# Tuning a Nanobody Against a Helix-Turn-Helix Protein

The target was a DNA binding HTH domain-containing protein from a Gemmatimonadota bacterium: MDTEQRFVGLGGARDDNTGREFWEHGLRAARDRVVMDFERRYLTWLVSRTGGNMSRAAQIGRVDRTTLYRLMEKHGLRRETILSSST

The starting binder was a 117-residue nanobody: QVQLVESGGGLVQAGGSLRLSCAASGIDVEEYYGAWYRQDPGKQRALVARIKFDGSTTYDDSVKGRFTISRDNAKNTVHLQMNSLKPEDTAVYYCNAWNPFERKEYWGQGTQVTVSS

Structure prediction before any mutation:
């Protein structure tokens, strides 16, 4: 059952990755998808806000630099790509 | 001053084992990809093994199942366990630390591994 229903959460942007297809894989899978999407968006904002300064990004995000690098790696994010895009 | 110092190389008979160690100073190895490269005479350095921030690893096909890379954050070291060594594994092996997000890369001086038949 694959429908284009949107999951309405905190009033954020509409995103089909929160659709019901992930619900069929269980609660953990659904939660993981939401977290993955949030992390990617937050890290993009964080790096953009700090102009690519990883030390300041870690401070604002209240994480150590190693955690920041690991999350950037997890999401395939690159400083140059973030800074060159319109957001 | 950043320094990577390799140790554990030497002469070993085919079928034997060696454990290479890379001791870092001036950086924390946990903030870098760790890697081992090899260089044959007249050739470019070639990646042998890499370990990323999440601990995931990649290996050259010729060493899969025989070599294991690891990182010890507490001792600030990177290691290469080399088992079932073959004469074609003979080369100079270099430790490499790379952070793609800070664009910082460091190399060790190299350690010779010689595998006799």
């Amino acid at each position: 059952m694959d429908t284009e229903q949107r999951f309405v959460g905190l009033g954020g942007a509409r995103d089909d990755n929160t659709g019901r297809e992930f619900w069929e894989h269980g609660l953990r899978a659904a939660r993981d998808r939401v977290v993955m999407d949030f992390e990617r968006r937050y890290l993009t904002w964080l790096v953009s806000r700090t102009g690519g300064n990883m030390s300041r990004a870690a401070q604002i995000g209240r994480v150590d630099r190693t955690t920041l690098y690991r999350l950037m790696e997890k999401h395939g994010l690159r400083r140059e790509t973030i800074l060159s895009s319109s957001t | 001053q950043v320094q990577l110092v390799e140790s554990g190389g030497g002469l070993v008979q085919a079928g034997g084992s060696l454990r290479l160690s890379c001791a870092a100073s001036g950086i924390d190895v946990e903030e870098y990809y760790g890697a081992w490269y090899r260089q044959d005479p007249g050739k470019q350095r070639a990646l042998v093994a890499r370990i990323k921030f999440d601990g995931s690893t990649t290996y050259d096909d010729s060493v899969k199942g025989r070599f294991t890379i690891s990182r010890d954050n507490a001792k600030n070291t990177v290691h290469l366990q080399m088992n079932s060594l073959k004469p074609e594994d003979t080369a100079v092996y270099y430790c490499n630390a790379w952070n793609p997000f800070e664009r910082k890369e460091y190399w060790g001086q190299g350690t010779q591994v010689t595998v006799s038949s």

Numbering runs sequentially along each chain, with no antibody scheme. The largely helical site on the target combined M54, T66, Y69, M72 and L77 with the charged R65, R70, E73 and R79. All three of the nanobody's binding loops, CDR1 to CDR3, reached it.

Every structure and every effect on binding was computed, not measured. Each round mutated the best design so far, called the baseline.

## Round 1: Y33M

Put simply, Y33M in CDR1 made the predicted grip far weaker. The tyrosine had rested against target E73 and hydrogen-bonded to it. Methionine has no hydroxyl to donate that bond, and the variant could not be placed reliably on the target.

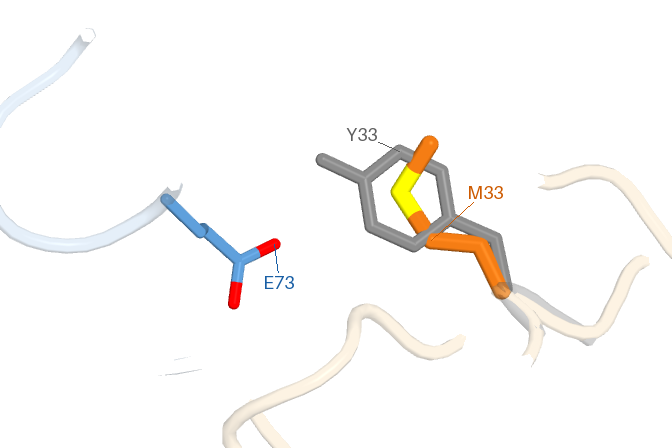
Y33M overlaid on the baseline pose near target E73, with the old side chain gray, the new one orange and target residues blue. In every panel, a dashed line is a polar contact in that particular model; the discussion ignores those that don't recur across predictions.

## Round 2: E31Q

E31Q in CDR1 greatly weakened modelled binding. Glutamate had lain against target R65 and Y69, forming a salt bridge with R65. Glutamine is similar in shape but neutral, so the lack of a credible docked structure suggested that the charge mattered.

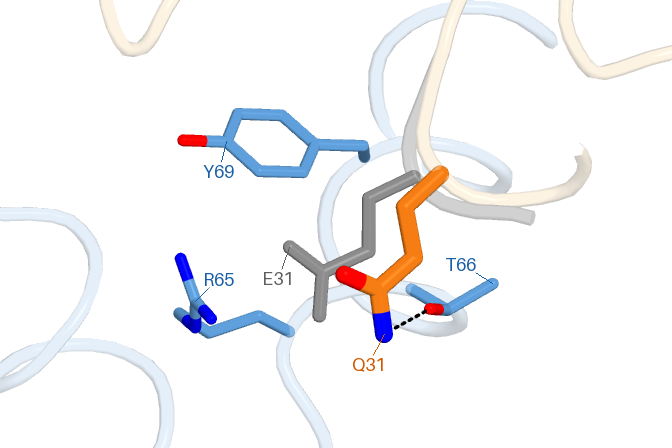
E31Q beside target R65, T66 and Y69.

## Round 3: E31D, D54N, E102L, R103K

Together, E31D, D54N, E102L and R103K were predicted to be highly detrimental. Aspartate shortened the reach toward target R65, while leucine could not keep E102's hydrogen bond to target Y69. The other mutations altered residues contacting target E73 and E80. No dependable complex emerged, and no single mutation could be blamed.

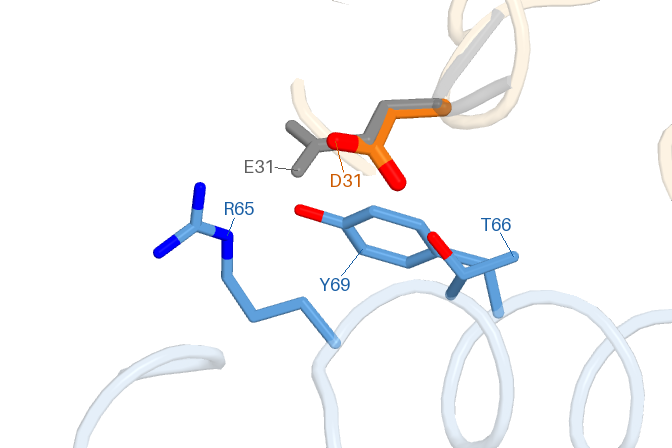
E31D overlaid on the baseline pose near target R65, T66 and Y69.

## Round 4: Y33L

The Y33L variant showed far poorer computed binding, with no settled orientation. Like methionine, leucine offered only a nonpolar surface to target E73, whose carboxylate probably needed a polar partner.

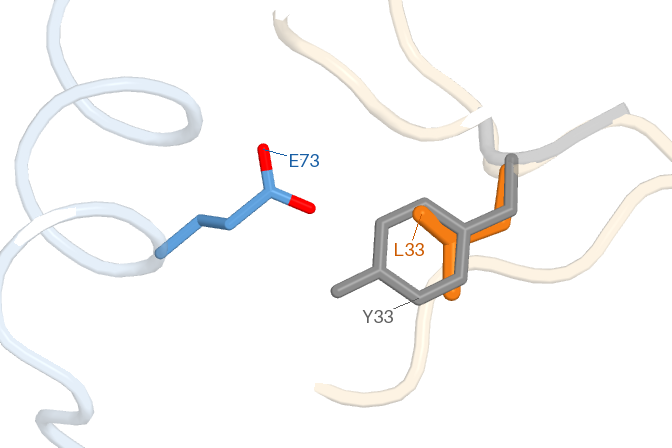
Y33L overlaid on the baseline pose near target E73.

## Round 5: Y33R

The Y33R variant was expected to bind more strongly than the baseline. The hydrogen bond to target E73 became a salt bridge, plausibly because arginine supplies positive charge as well as hydrogen-bond donors. Elsewhere, binder D54 gained contact with target R70, and binder F101 with target M54. This variant became the baseline.

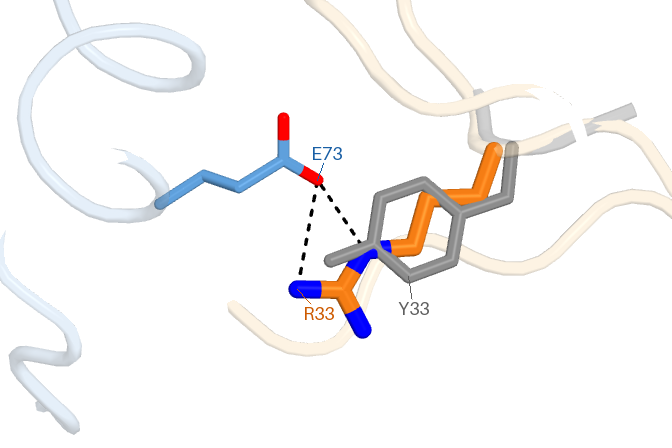
Y33R beside target E73.

## Round 6: K104L

K104L in CDR3 left the modelled binder holding on about as tightly as before. Neither lysine nor leucine touched the target consistently, which probably explained the indifference. The baseline kept K104.

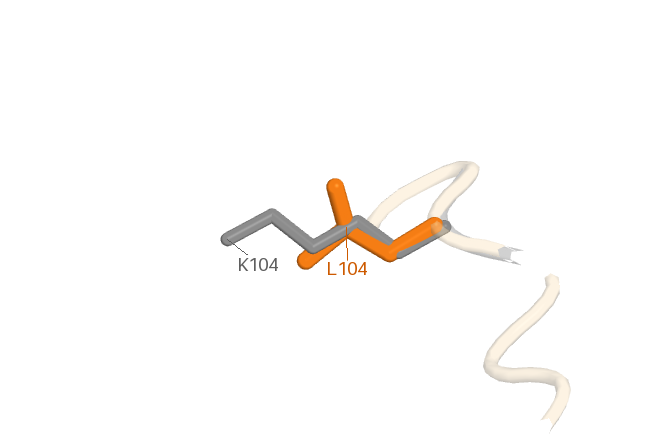
K104L, with no target residue close enough to draw.

## Round 7: E30R, E31D, R33Y, K52R

Combining E30R, E31D, R33Y and K52R sharply weakened predicted binding and left the binder's placement uncertain. The set removed the arginine paired with target E73, enlarged the lysine resting on that glutamate, and shortened the acid paired with target R65. It also reversed a charge near target T66. These effects could not be separated.

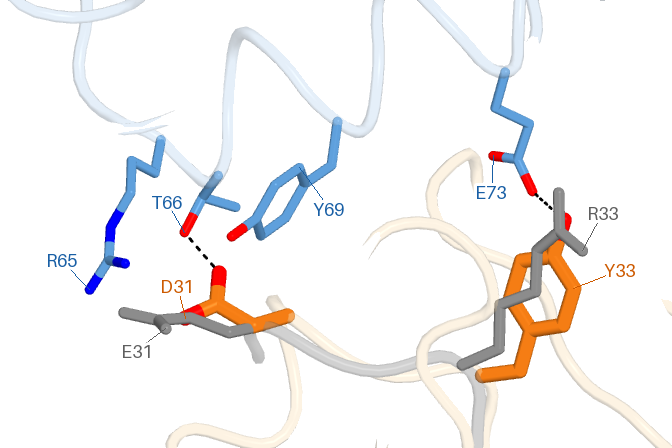
E31D and R33Y beside target R65, T66, Y69 and E73.

## Round 8: E31W

For modelled binding, E31W was severely detrimental, yielding no convincing complex. Tryptophan might in principle stack against target R65 or Y69, but it is bulky and cannot form glutamate's salt bridge. As with glutamine, the missing charge was a likely cause.

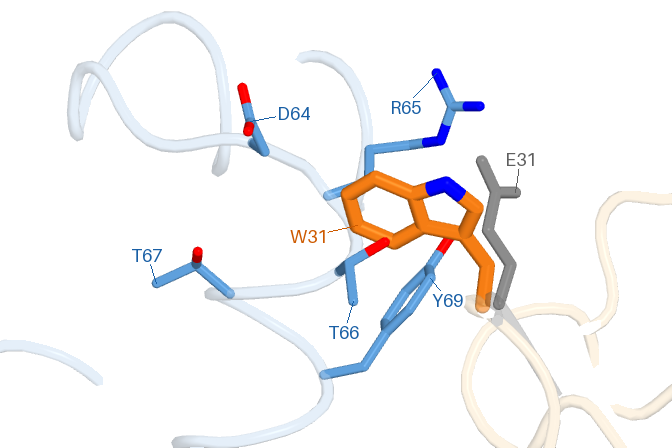
E31W overlaid on the baseline pose near target D64, R65, T66, T67 and Y69.

## Round 9: E30M

The E30M variant showed essentially unchanged predicted binding. Glutamate and methionine alike only grazed target T66, so this CDR1 position apparently contributed little in this setting. The baseline kept E30.

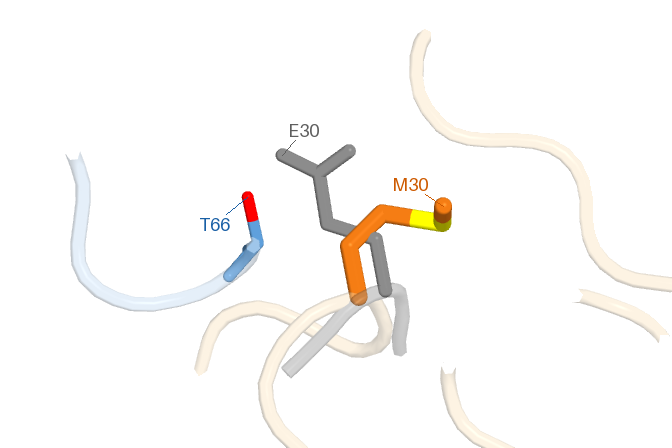
E30M beside target T66.

## Round 10: D28A, E30M, R103D, K104L

With D28A, E30M, R103D and K104L, binding was expected to be stronger than the baseline's. In CDR3, R103 had formed a salt bridge with target E80 but sat near the positive target R79. D103 paired with R79 instead, turning a likely repulsion into attraction. Binder M30 now settled against target T66, while A28 and L104 made no lasting contact.

Because E30M and K104L had each been neutral alone, the charge reversal was an appealing explanation, although it was never tested separately. All four mutations were carried forward.

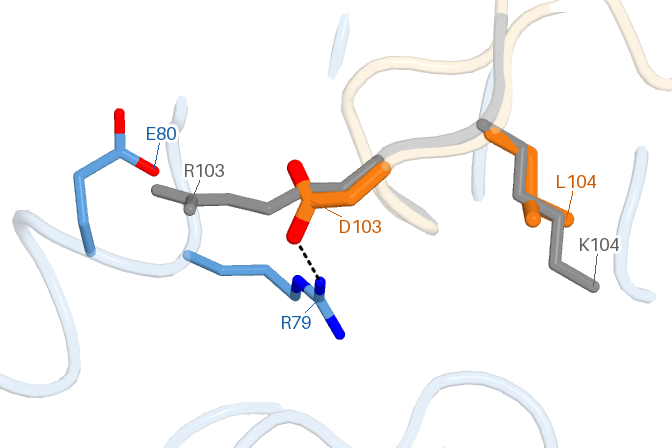
R103D and K104L with target R79 and E80.

## Round 11: F53V

F53V in CDR2 made the binder stick far less tightly in the prediction. Phenylalanine had spanned target Y69, R70 and E73, with a backbone hydrogen bond to E73. The small, branched valine probably could not cover that surface, and no clear binding mode was found.

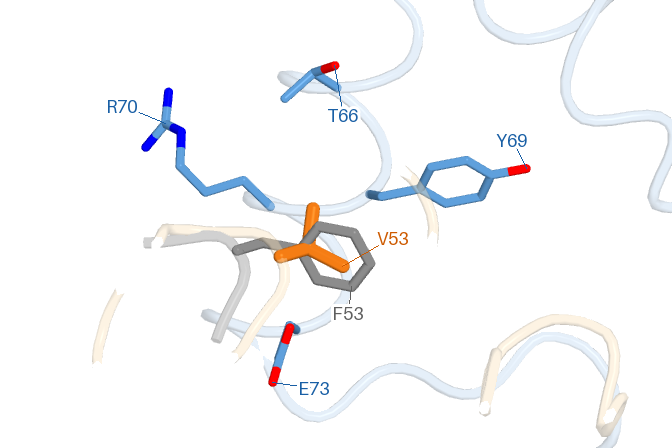
F53V beside target T66, Y69, R70 and E73.

## Round 12: W98E

W98E in CDR3 improved computed binding and entered the baseline. Neither residue touched the target steadily, and binder D54 lost its backbone hydrogen bond to target E73. The contacts therefore did not explain the gain.

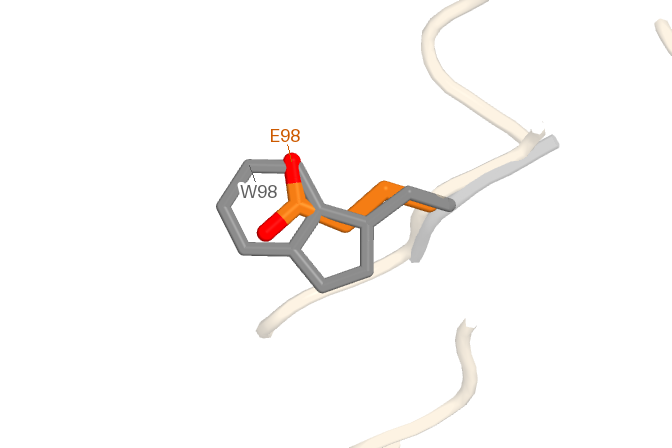
W98E, with no target residue close enough to draw.

## Round 13: E31T

For predicted binding, E31T was strongly detrimental, and the docking became unreliable. Short, neutral threonine could not form the salt bridge to target R65 and was less able to reach target Y69. The result again pointed to a need for glutamate.

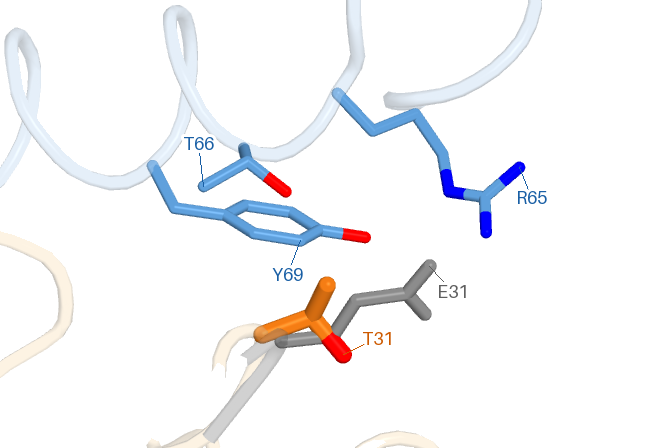
E31T overlaid on the baseline pose near target R65, T66 and Y69.

## Round 14: M30K, R33Y, D54N, D103K

The variant carrying M30K, R33Y, D54N and D103K showed much poorer modelled binding. K30 merely brushed target T66, Y33 traded the salt bridge with target E73 for a hydrogen bond and packing, and binder F53 lost its contacts with E73. K103 paired with target E80, leaving target R79 to binder E102.

N54 stayed against target R70 and removed a negative charge near E73. Any benefit from this or the new salt bridges was apparently outweighed, though the loss could not be assigned to one mutation.

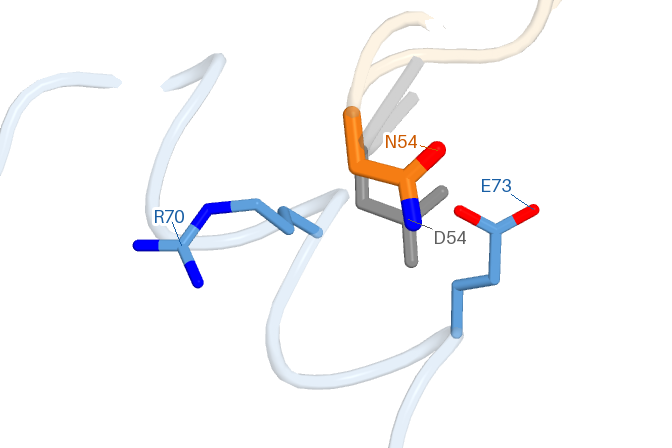
D54N beside target R70 and E73.

## Round 15: F53Q, N99E, P100I, E102P

With F53Q, N99E, P100I and E102P, expected binding fell far below the baseline's, and no trustworthy arrangement emerged. Binder F53, N99 and E102 had all touched target Y69, so the set probably dismantled much of the packing around that ring. Removing one proline and adding another may also have reshaped CDR3.

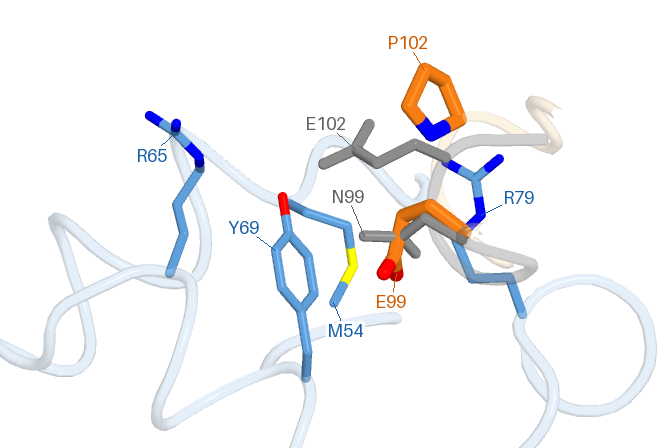
E102P and N99E overlaid on the baseline pose near target M54, R65, Y69 and R79.

## Round 16: R33Y, K52R, N99W, D103N

Together, R33Y, K52R, N99W and D103N made the predicted hold far looser, leaving the complex poorly defined. The set removed the charges paired with target E73 and R79 and put larger side chains where the binder met E73 and Y69. Lost attraction, crowding or both could have been responsible.

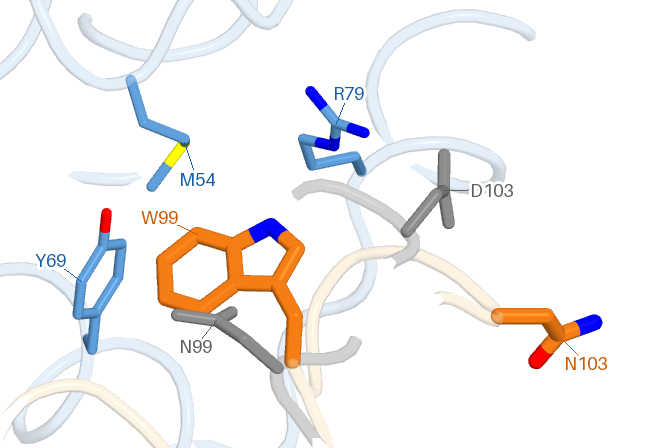
N99W and D103N overlaid on the baseline pose near target M54, Y69 and R79.

## Round 17: F53T

F53T greatly weakened computed binding and gave no reliable fit. Threonine resembles valine in shape but is polar. Their shared outcome suggested that the main cost was losing the broad ring against target Y69, R70 and E73.

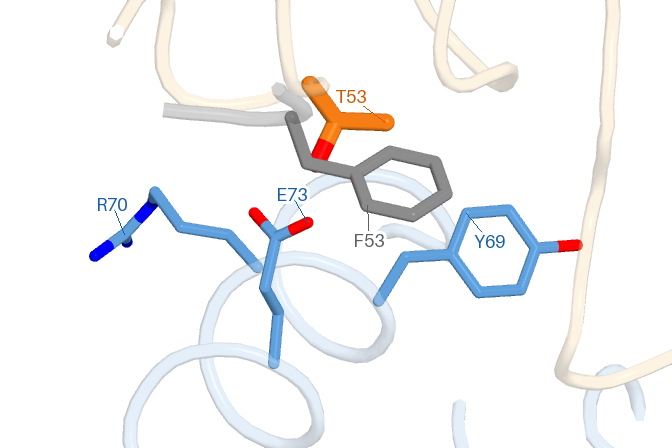
F53T overlaid on the baseline pose near target Y69, R70 and E73.

## The resulting design

The best design was the baseline established in round 12: QVQLVESGGGLVQAGGSLRLSCAASGIAVMEYRGAWYRQDPGKQRALVARIKFDGSTTYDDSVKGRFTISRDNAKNTVHLQMNSLKPEDTAVYYCNAENPFEDLEYWGQGTQVTVSS

It carried D28A, E30M, Y33R, W98E, R103D and K104L. Its predicted binding was far better than the starting nanobody's, with moderate confidence in the modelled interface.

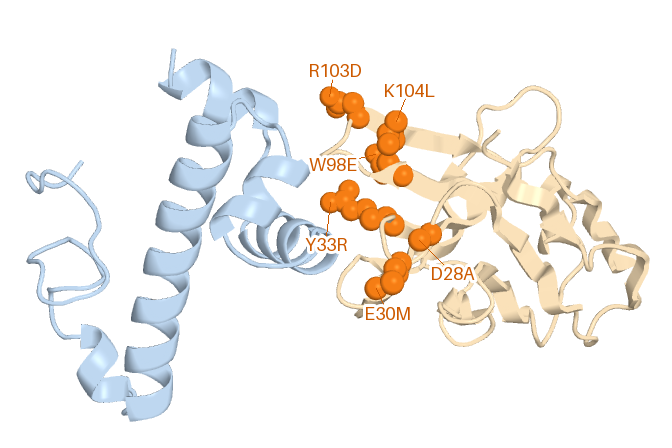
The final complex, with the target pale blue, the binder pale orange and the side chains that differ from the start as orange spheres.

## What the target wanted

The predictions favored complementary charges around an aromatic center. Binder position 31 called for glutamate facing target R65, and position 33 for arginine facing target E73. Aspartate at 103 suited target R79, though that evidence came only from combined mutations.

At the center, binder position 53 favored the large ring of phenylalanine, which surrounded target Y69 together with binder N99, F101 and E102. Those three were never varied alone. Binder positions 30 and 104 tolerated nonpolar replacements, and glutamate was preferred to tryptophan at 98 for reasons that remained unclear.

The predictions argued against neutral residues at binder position 31, aliphatic residues at 33, small branched residues at 53, and replacing several of the central contacts at once.